Client: The target is a response regulator from bacteria, and the chain shown may be only one domain of it. The binder is a nanobody, and residue numbers simply count along each chain.
Target sequence: MSSRILVVDDEPLILSSIERALERVGYDVVTVSDRKGFFSAMDGGGFSLVILDLHLNDLSMEEIISATKEKSPEAGFLVISGSDSVDDLPYIQKPFMIKELRARVKEILNERS
Starting nanobody: QVQLVESGGGLVQAGGSLRLSCAASGRTFSIDFYGWFRQAPGKERESVAAIDWIKGYTHYADSVKGRFTISRDNSKNTVYLQMNSLKPEDTAVYYCAAAGELAFVRAENFDYWGQGTQVTVSS
Everything discussed here, structures and outcomes alike, is computed, and none of it is measured in an assay.

Client: The first candidate carries T58L. T58 sits in CDR2 of the binder and only grazes the target's E11 and L13. If the binder carried T58L, would its predicted binding to the target get stronger?

Consultant: No, it is expected to weaken instead, so the parent sequence stays as it is. The modelled contacts don't explain why: L58 grazes the same two residues, E11 and L13. One inference is that a larger, greasy side chain gives up threonine's polarity here without gaining any real contact in return.

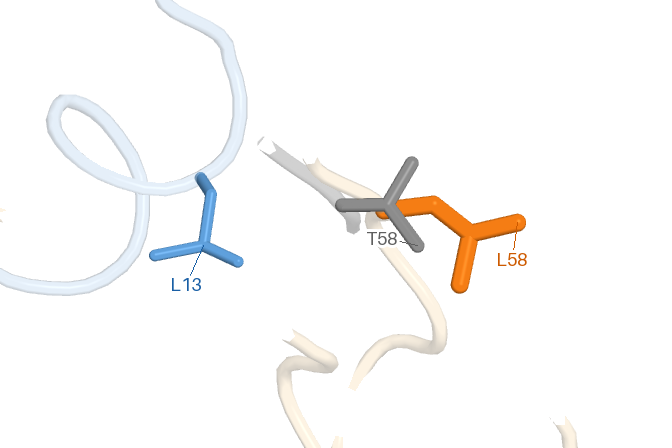
Close-up of T58L, with the old side chain in gray, the new one in orange and the target's L13 in blue. These views use one predicted model apiece and draw its polar contacts as dashes; the description keeps to bonds found in a majority of the models.

Client: The next candidate puts a branched side chain at the same place, T58I, again replacing a threonine that has only marginal contact with E11 and L13. How does the T58I variant bind the target compared with the parent sequence?

Consultant: It is predicted to bind more weakly than the parent sequence, which is kept. I58 makes the same marginal contact with E11 and L13 as the threonine does, so once more the contacts are silent on the cause. Since isoleucine is branched like threonine but lacks its hydroxyl, the loss of polarity is a possible reason.

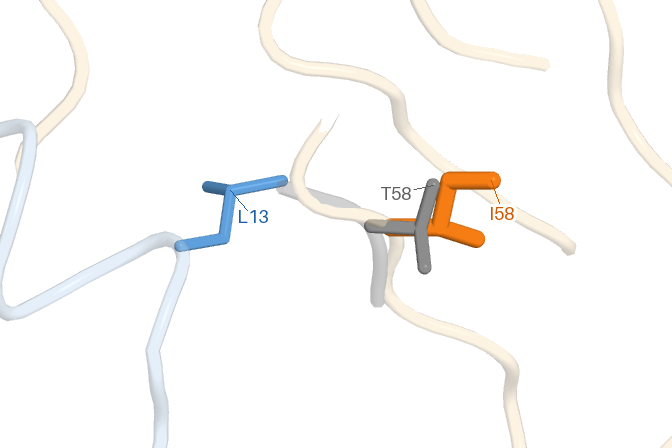
Close-up of T58I, with the target's L13.

Client: Now Y57F, one position earlier in CDR2. In the parent sequence, Y57 lies against P12, L13 and S16 on the target's helix. The change removes the hydroxyl and keeps the ring. Does Y57F leave predicted binding unchanged?

Consultant: Yes, it is predicted to be about unchanged, and the parent sequence stands. F57 rests against the same P12, L13 and S16. The likely reading is that the aromatic ring does the work at this position and the hydroxyl adds little.

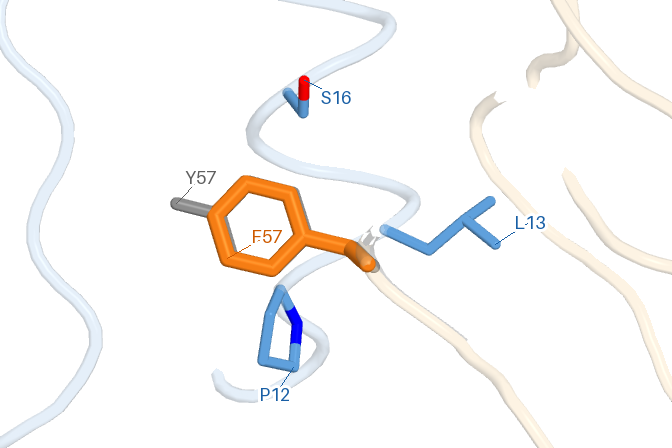
Close-up of Y57F, with the target's P12, L13 and S16.

Client: Next is L102I, in CDR3. L102 uses its own backbone to hydrogen-bond the target's S17, while its side chain has no notable contact. What's L102I likely to do to binding?

Consultant: Likely enhance it, according to the predictions, so this candidate becomes the new parent sequence. I102 keeps the backbone hydrogen bond to S17, and its side chain now also rests against L13. Leucine and isoleucine are equally greasy, so the inferred gain comes from a branched shape that meets L13 better.

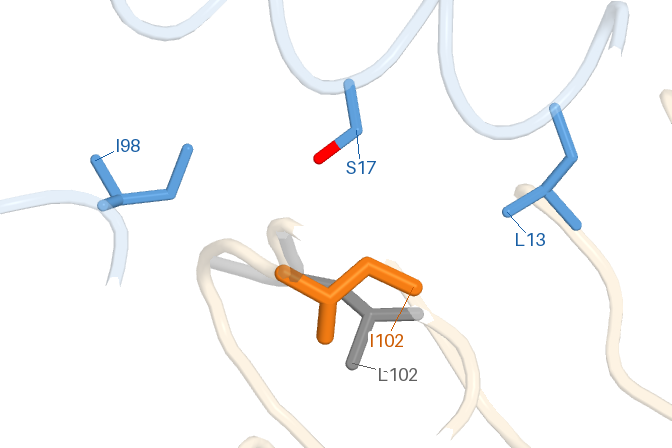
Close-up of L102I, with the target's L13, S17 and I98.

Client: With I102 in place, the next change is D32E in CDR1. D32 forms salt bridges with two target arginines, R20 and R24. Glutamate has the same charge on a longer side chain. Any predicted binding benefit from D32E?

Consultant: Yes, a predicted benefit, and E32 joins the parent sequence. E32 holds the same salt bridges to R20 and R24. Elsewhere, the binder's D52 now also touches L13. The contact list shows no new partner for E32 itself, so the reason is uncertain; the extra length may simply let the charge reach the arginines more comfortably.

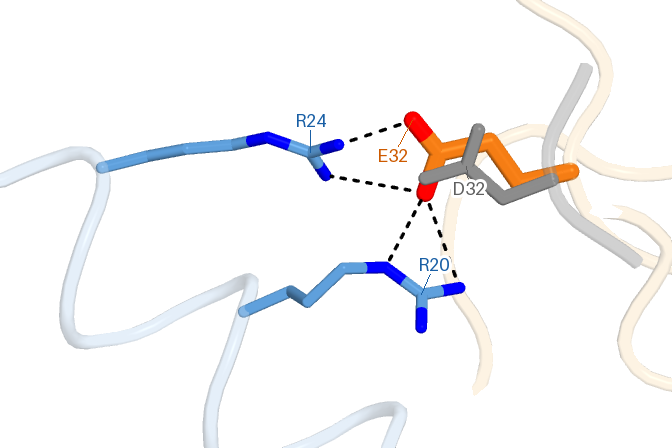
Close-up of D32E, with the target's R20 and R24.

Client: The next candidate makes two changes at once, F33V in CDR1 and I102R in CDR3. F33 lies against L13 and S17. I102 touches L13 and hydrogen-bonds S17 through its backbone. If the binder carried both, would its predicted binding get stronger?

Consultant: No, it is expected to weaken badly, and the parent sequence is retained. The model doesn't settle on a trustworthy arrangement for this pair, so there are no new contacts to read. The probable trouble is that valine takes away an aromatic ring while arginine puts a charge where a greasy side chain meets L13. Which of the two does more harm can't be told.

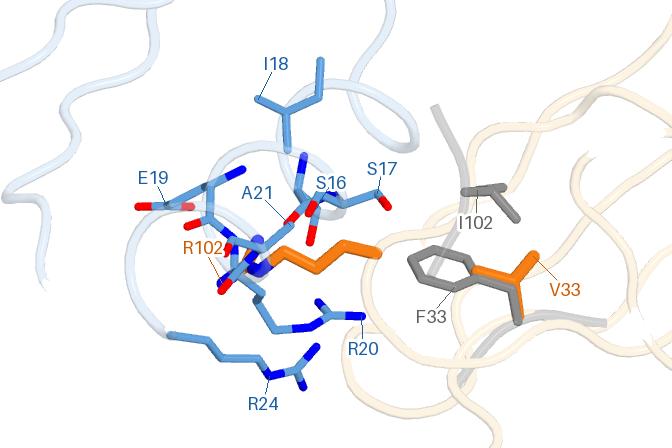
Close-up of F33V and I102R laid onto the earlier design's pose, with the target's S16, S17, I18, E19, R20, A21 and R24.

Client: Another pair: K55T in CDR2 and R106K in CDR3. K55 has slight contact with S16 and R20, and R106 has slight contact with P95. How does this variant bind the target compared with the parent sequence?

Consultant: It is predicted to bind about as the parent sequence does, so nothing is carried forward. T55 keeps the slight contact with S16 and R20, while K106 has no lasting contact with the target. Both original residues have little hold to lose, which probably explains the flat result, although two small opposing effects could also cancel.

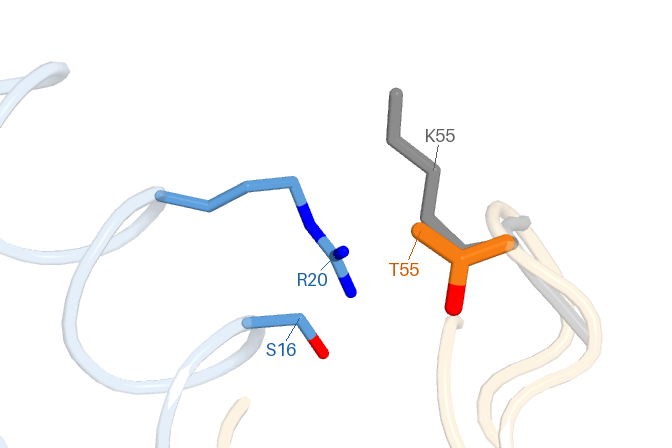
Close-up of K55T, with the target's S16 and R20.

Client: The next candidate turns E32 back to aspartate, E32D, and adds R106A. E32 bridges R20 and R24, and R106 lightly touches P95. Does this pair leave predicted binding unchanged?

Consultant: No, predicted binding goes down, and the parent sequence keeps E32 and R106. D32 still bridges both arginines, but A106 no longer holds any steady contact, and I102 loses its touch on L13. The drop agrees with the earlier preference for glutamate at 32, yet R106A came along too, so the blame can't be assigned to either change.

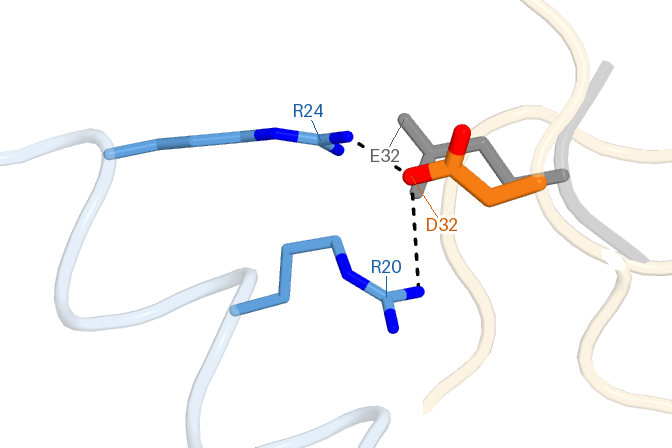
Close-up of E32D, with the target's R20 and R24.

Client: Two acids go in the next candidate: D52N in CDR2 and E101L in CDR3. D52 hydrogen-bonds S16, bridges R20 and touches L13. E101 bridges R24 and R102 and rests against I98. What are D52N and E101L likely to do to binding?

Consultant: Likely diminish it, and by a large margin in the predictions, so both acids stay in the parent sequence. The modelled complex is too uncertain to supply contacts. The plain inference is charge: the pair strips two negative side chains from a surface where R20, R24 and R102 are all positive. The shares of the two changes remain unknown.

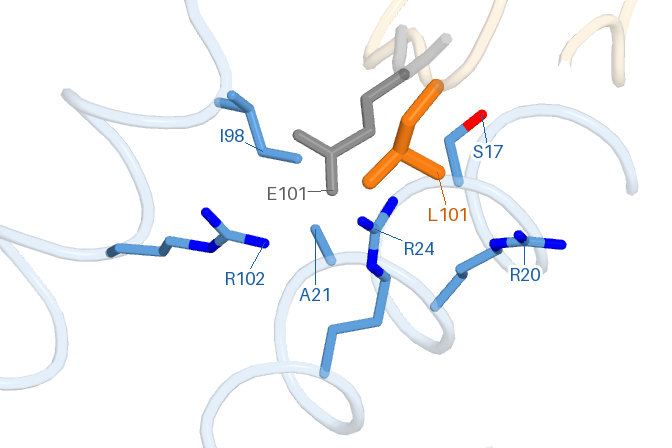
Close-up of E101L, with the target's S17, R20, A21, R24, I98 and R102.

Client: The next pair is Y57K in CDR2 with N109Y in CDR3. Y57 covers P12, L13 and S16, and the side chain of N109 hydrogen-bonds the backbone of F96, in a target loop. Any predicted binding benefit from the two together?

Consultant: None. The pair is a predicted liability, and the parent sequence is unchanged. K57 still touches P12 and L13 but not S16. Y109 keeps the hydrogen bond to F96's backbone and also rests against F96 and M97. H59 gains contact with L13, while D52 loses its own, and E101 loses its bridge to R24. Swapping an aromatic ring for a charged chain at 57 may be the cost, but the pairing leaves that open.

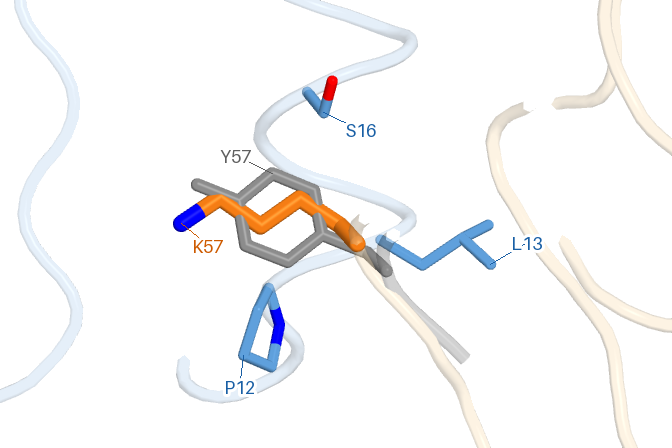
Close-up of Y57K, with the target's P12, L13 and S16.

Client: D52Y comes next, alone. D52 is the CDR2 acid that hydrogen-bonds S16, bridges R20 and touches L13. If the binder carried D52Y, would its predicted binding get stronger?

Consultant: No, it is expected to weaken greatly, and D52 stays. Y52 does lie against L13 and S16, but the bridge to R20 is gone. Around it, F33 loses L13, I54 loses R20 and Y57 loses S16. There are new contacts too: G100's backbone hydrogen-bonds R24, E101 rests on R24, and F104 reaches I14. They evidently don't compensate, most likely because an uncharged ring can't replace an acid facing R20.

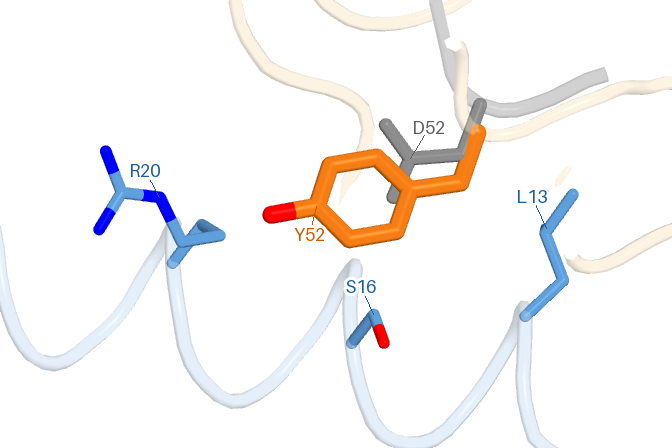
Close-up of D52Y, with the target's L13, S16 and R20.

Client: The next candidate combines K55R in CDR2 with N109Q in CDR3. K55 has only slight contact with S16 and R20, and N109's side chain hydrogen-bonds F96's backbone. How does this variant bind the target compared with the parent sequence?

Consultant: It is predicted to bind more tightly than the parent sequence, and both changes are carried forward. R55 now hydrogen-bonds S16, bridges the target's E19 and lies along R20, despite the like charge there. Q109 keeps the hydrogen bond to F96's backbone, and I102 additionally reaches I14. The new bridge to E19 is a plausible source of the gain, though no candidate tests either change alone.

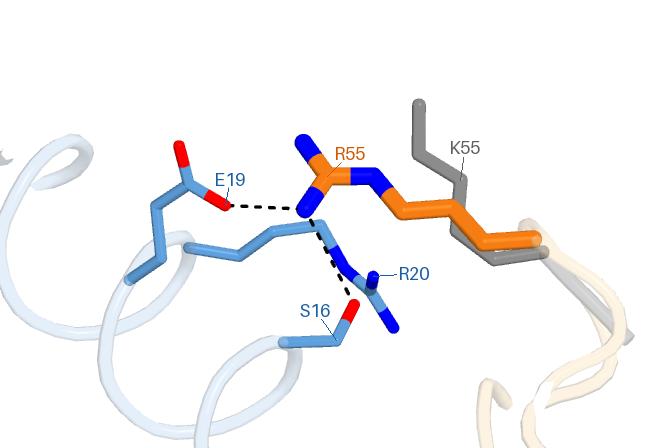
Close-up of K55R, with the target's S16, E19 and R20.

Client: From that new parent sequence, the next pair is G100R and F104Q, both in CDR3. G100 has no steady contact with the target. F104 rests against K94, P95 and F96. Does the pair leave predicted binding unchanged?

Consultant: No, predicted binding goes up, and R100 and Q104 enter the parent sequence. R100 lies along R24, again with like charges close together. Q104 gives up K94 but still touches P95 and F96, and its side chain hydrogen-bonds F96's backbone. R106 also settles against P95. Glutamine's polar group offers that loop something phenylalanine can't, a likely but unproven reason, since the changes came together.

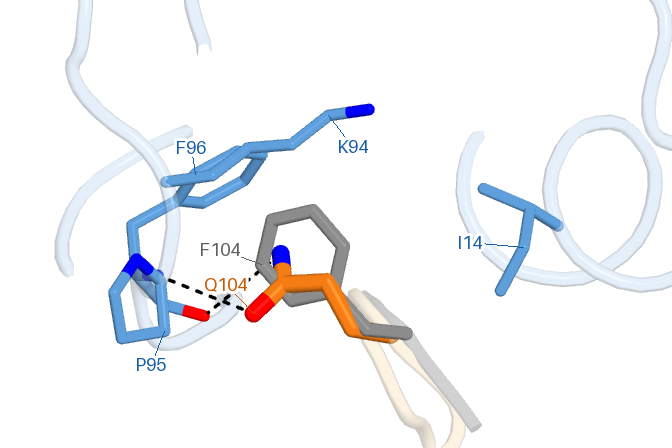
Close-up of F104Q, with the target's I14, K94, P95 and F96.

Client: Next, A50V in CDR2 with A103R in CDR3. A50 only brushes L13, and A103 sits against F96 and I98. What are these two changes likely to do to binding?

Consultant: Likely diminish it severely, in the model's view, so both alanines remain. V50 makes fuller contact with L13. R103 forms salt bridges with D9 and D53 and touches I14, I18, I80 and F96, with K94's like charge nearby. Meanwhile Q104 loses its hydrogen bond to F96's backbone, and R106 loses P95. A long, charged side chain in place of a tiny one probably disturbs the neighboring loop contacts, though A50V may contribute.

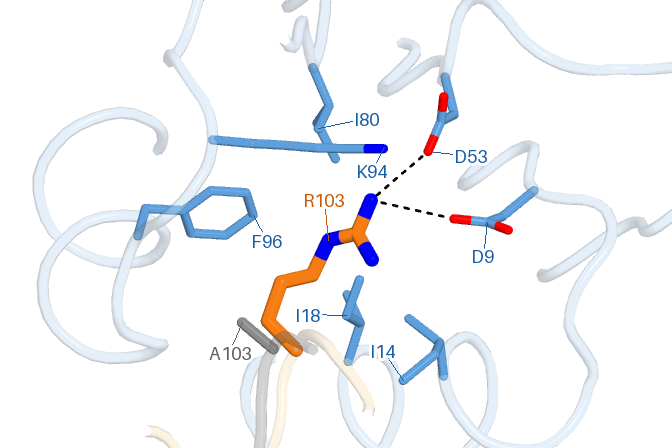
Close-up of A103R, with the target's D9, I14, I18, D53, I80, K94 and F96.

Client: Position 52 again, this time D52T. D52 hydrogen-bonds S16 and bridges R20. Threonine is smaller than tyrosine and still polar. Any predicted binding benefit from D52T?

Consultant: None. It is a large predicted liability, and the parent sequence keeps D52. T52 only rests against L13. E32 loses its bridge to R24, and R55 loses both its hydrogen bond to S16 and its contact with R20. As with tyrosine, the missing negative charge opposite R20 is the likeliest cause.

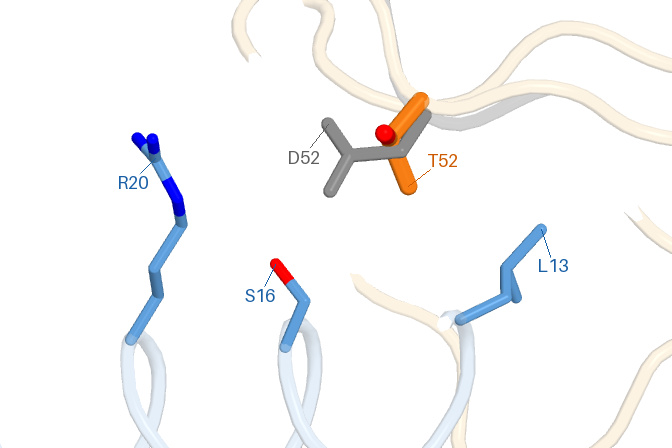
Close-up of D52T, with the target's L13, S16 and R20.

Client: The next candidate changes two CDR3 neighbors, E101M and I102W. E101 bridges R24 and R102 and touches I98. I102 rests against L13 and I14, with its backbone hydrogen-bonded to S17. If the binder carried both, would its predicted binding get stronger?

Consultant: No, it is expected to be much weaker, and the parent sequence holds. M101 touches A21, I98 and R102 but can't form salt bridges. W102 keeps L13, I14 and the backbone hydrogen bond to S17. Q104 picks up K94, while R55 loses contact with R20 and R100 moves away from R24. Losing the acid at 101 is a reasonable suspect, but tryptophan's bulk can't be excluded.

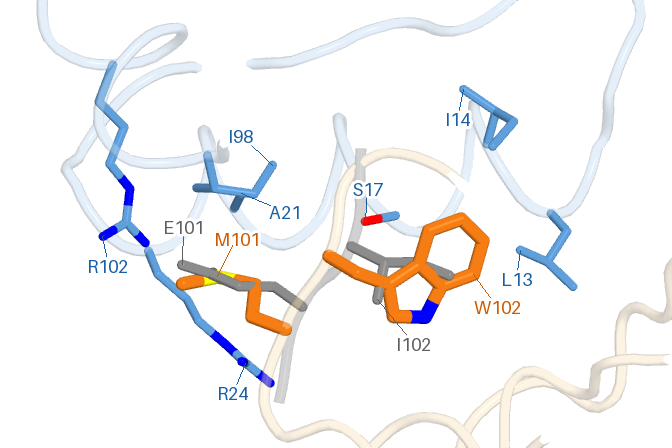
Close-up of E101M and I102W, with the target's L13, I14, S17, A21, R24, I98 and R102.

Client: Next is I54L, in CDR2. I54 lies against R20. How does the I54L variant bind the target compared with the parent sequence?

Consultant: It is predicted to bind just about as the parent sequence does, so I54 stays. L54 lies against R20 in the same way. The two side chains are alike in size and greasiness, which fits the even result.

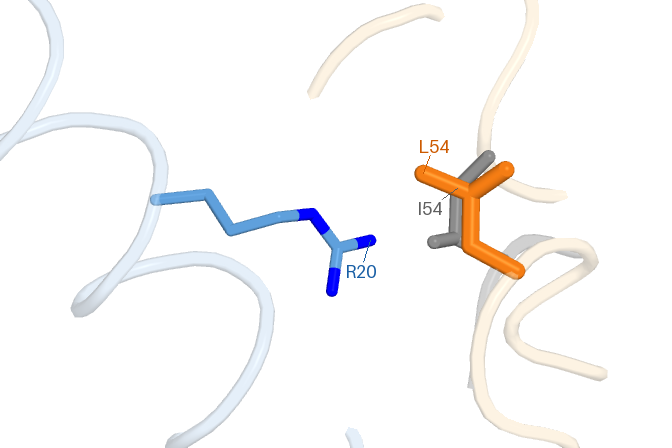
Close-up of I54L, with the target's R20.

Client: So which sequence is the overall best?

Consultant: It is the parent sequence as it now stands, with D32E, K55R, G100R, L102I, F104Q and N109Q. It is predicted to bind far better than the starting nanobody, and its modelled interface is confident.
Final nanobody: QVQLVESGGGLVQAGGSLRLSCAASGRTFSIEFYGWFRQAPGKERESVAAIDWIRGYTHYADSVKGRFTISRDNSKNTVYLQMNSLKPEDTAVYYCAAAREIAQVRAEQFDYWGQGTQVTVSS

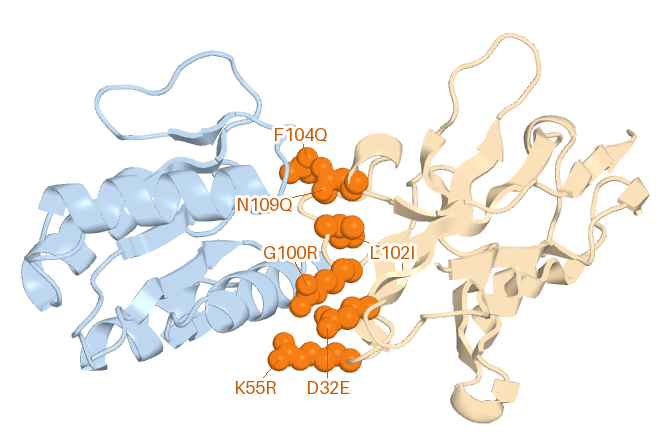
The whole final complex, with the target in pale blue, the binder in pale orange and the side chains that differ from the start as orange spheres.

Client: What does this target want from a binder?

Consultant: The predictions favor acids opposite the target's arginines. Position 52 is the clearest case: aspartate meets R20 and S16, and tyrosine or threonine alone costs a great deal. Position 32 also wants an acid, with glutamate favored over aspartate. Glutamate at 101 faces R24 and R102; both candidates that lose it fall far, though each carries a second change.

Between those charges, the helix around L13 favors greasy or aromatic side chains. Position 57 takes tyrosine or phenylalanine equally well, position 54 takes isoleucine or leucine, and position 102 prefers isoleucine to leucine. F33 also looks worth keeping, though its only replacement came alongside I102R. T58 is best left alone, since both greasy substitutes are predicted to weaken binding.

At the loop around F96, polar side chains that hydrogen-bond its backbone look useful, as Q104 and Q109 do, beside a small A103. Arginine at 55 can pair with E19, and arginine at 100 is accepted beside R24. These lessons are softer, because those changes were modelled only in pairs. What to avoid most is removing the acid at 52; placing arginine at 102 or 103 also looks risky.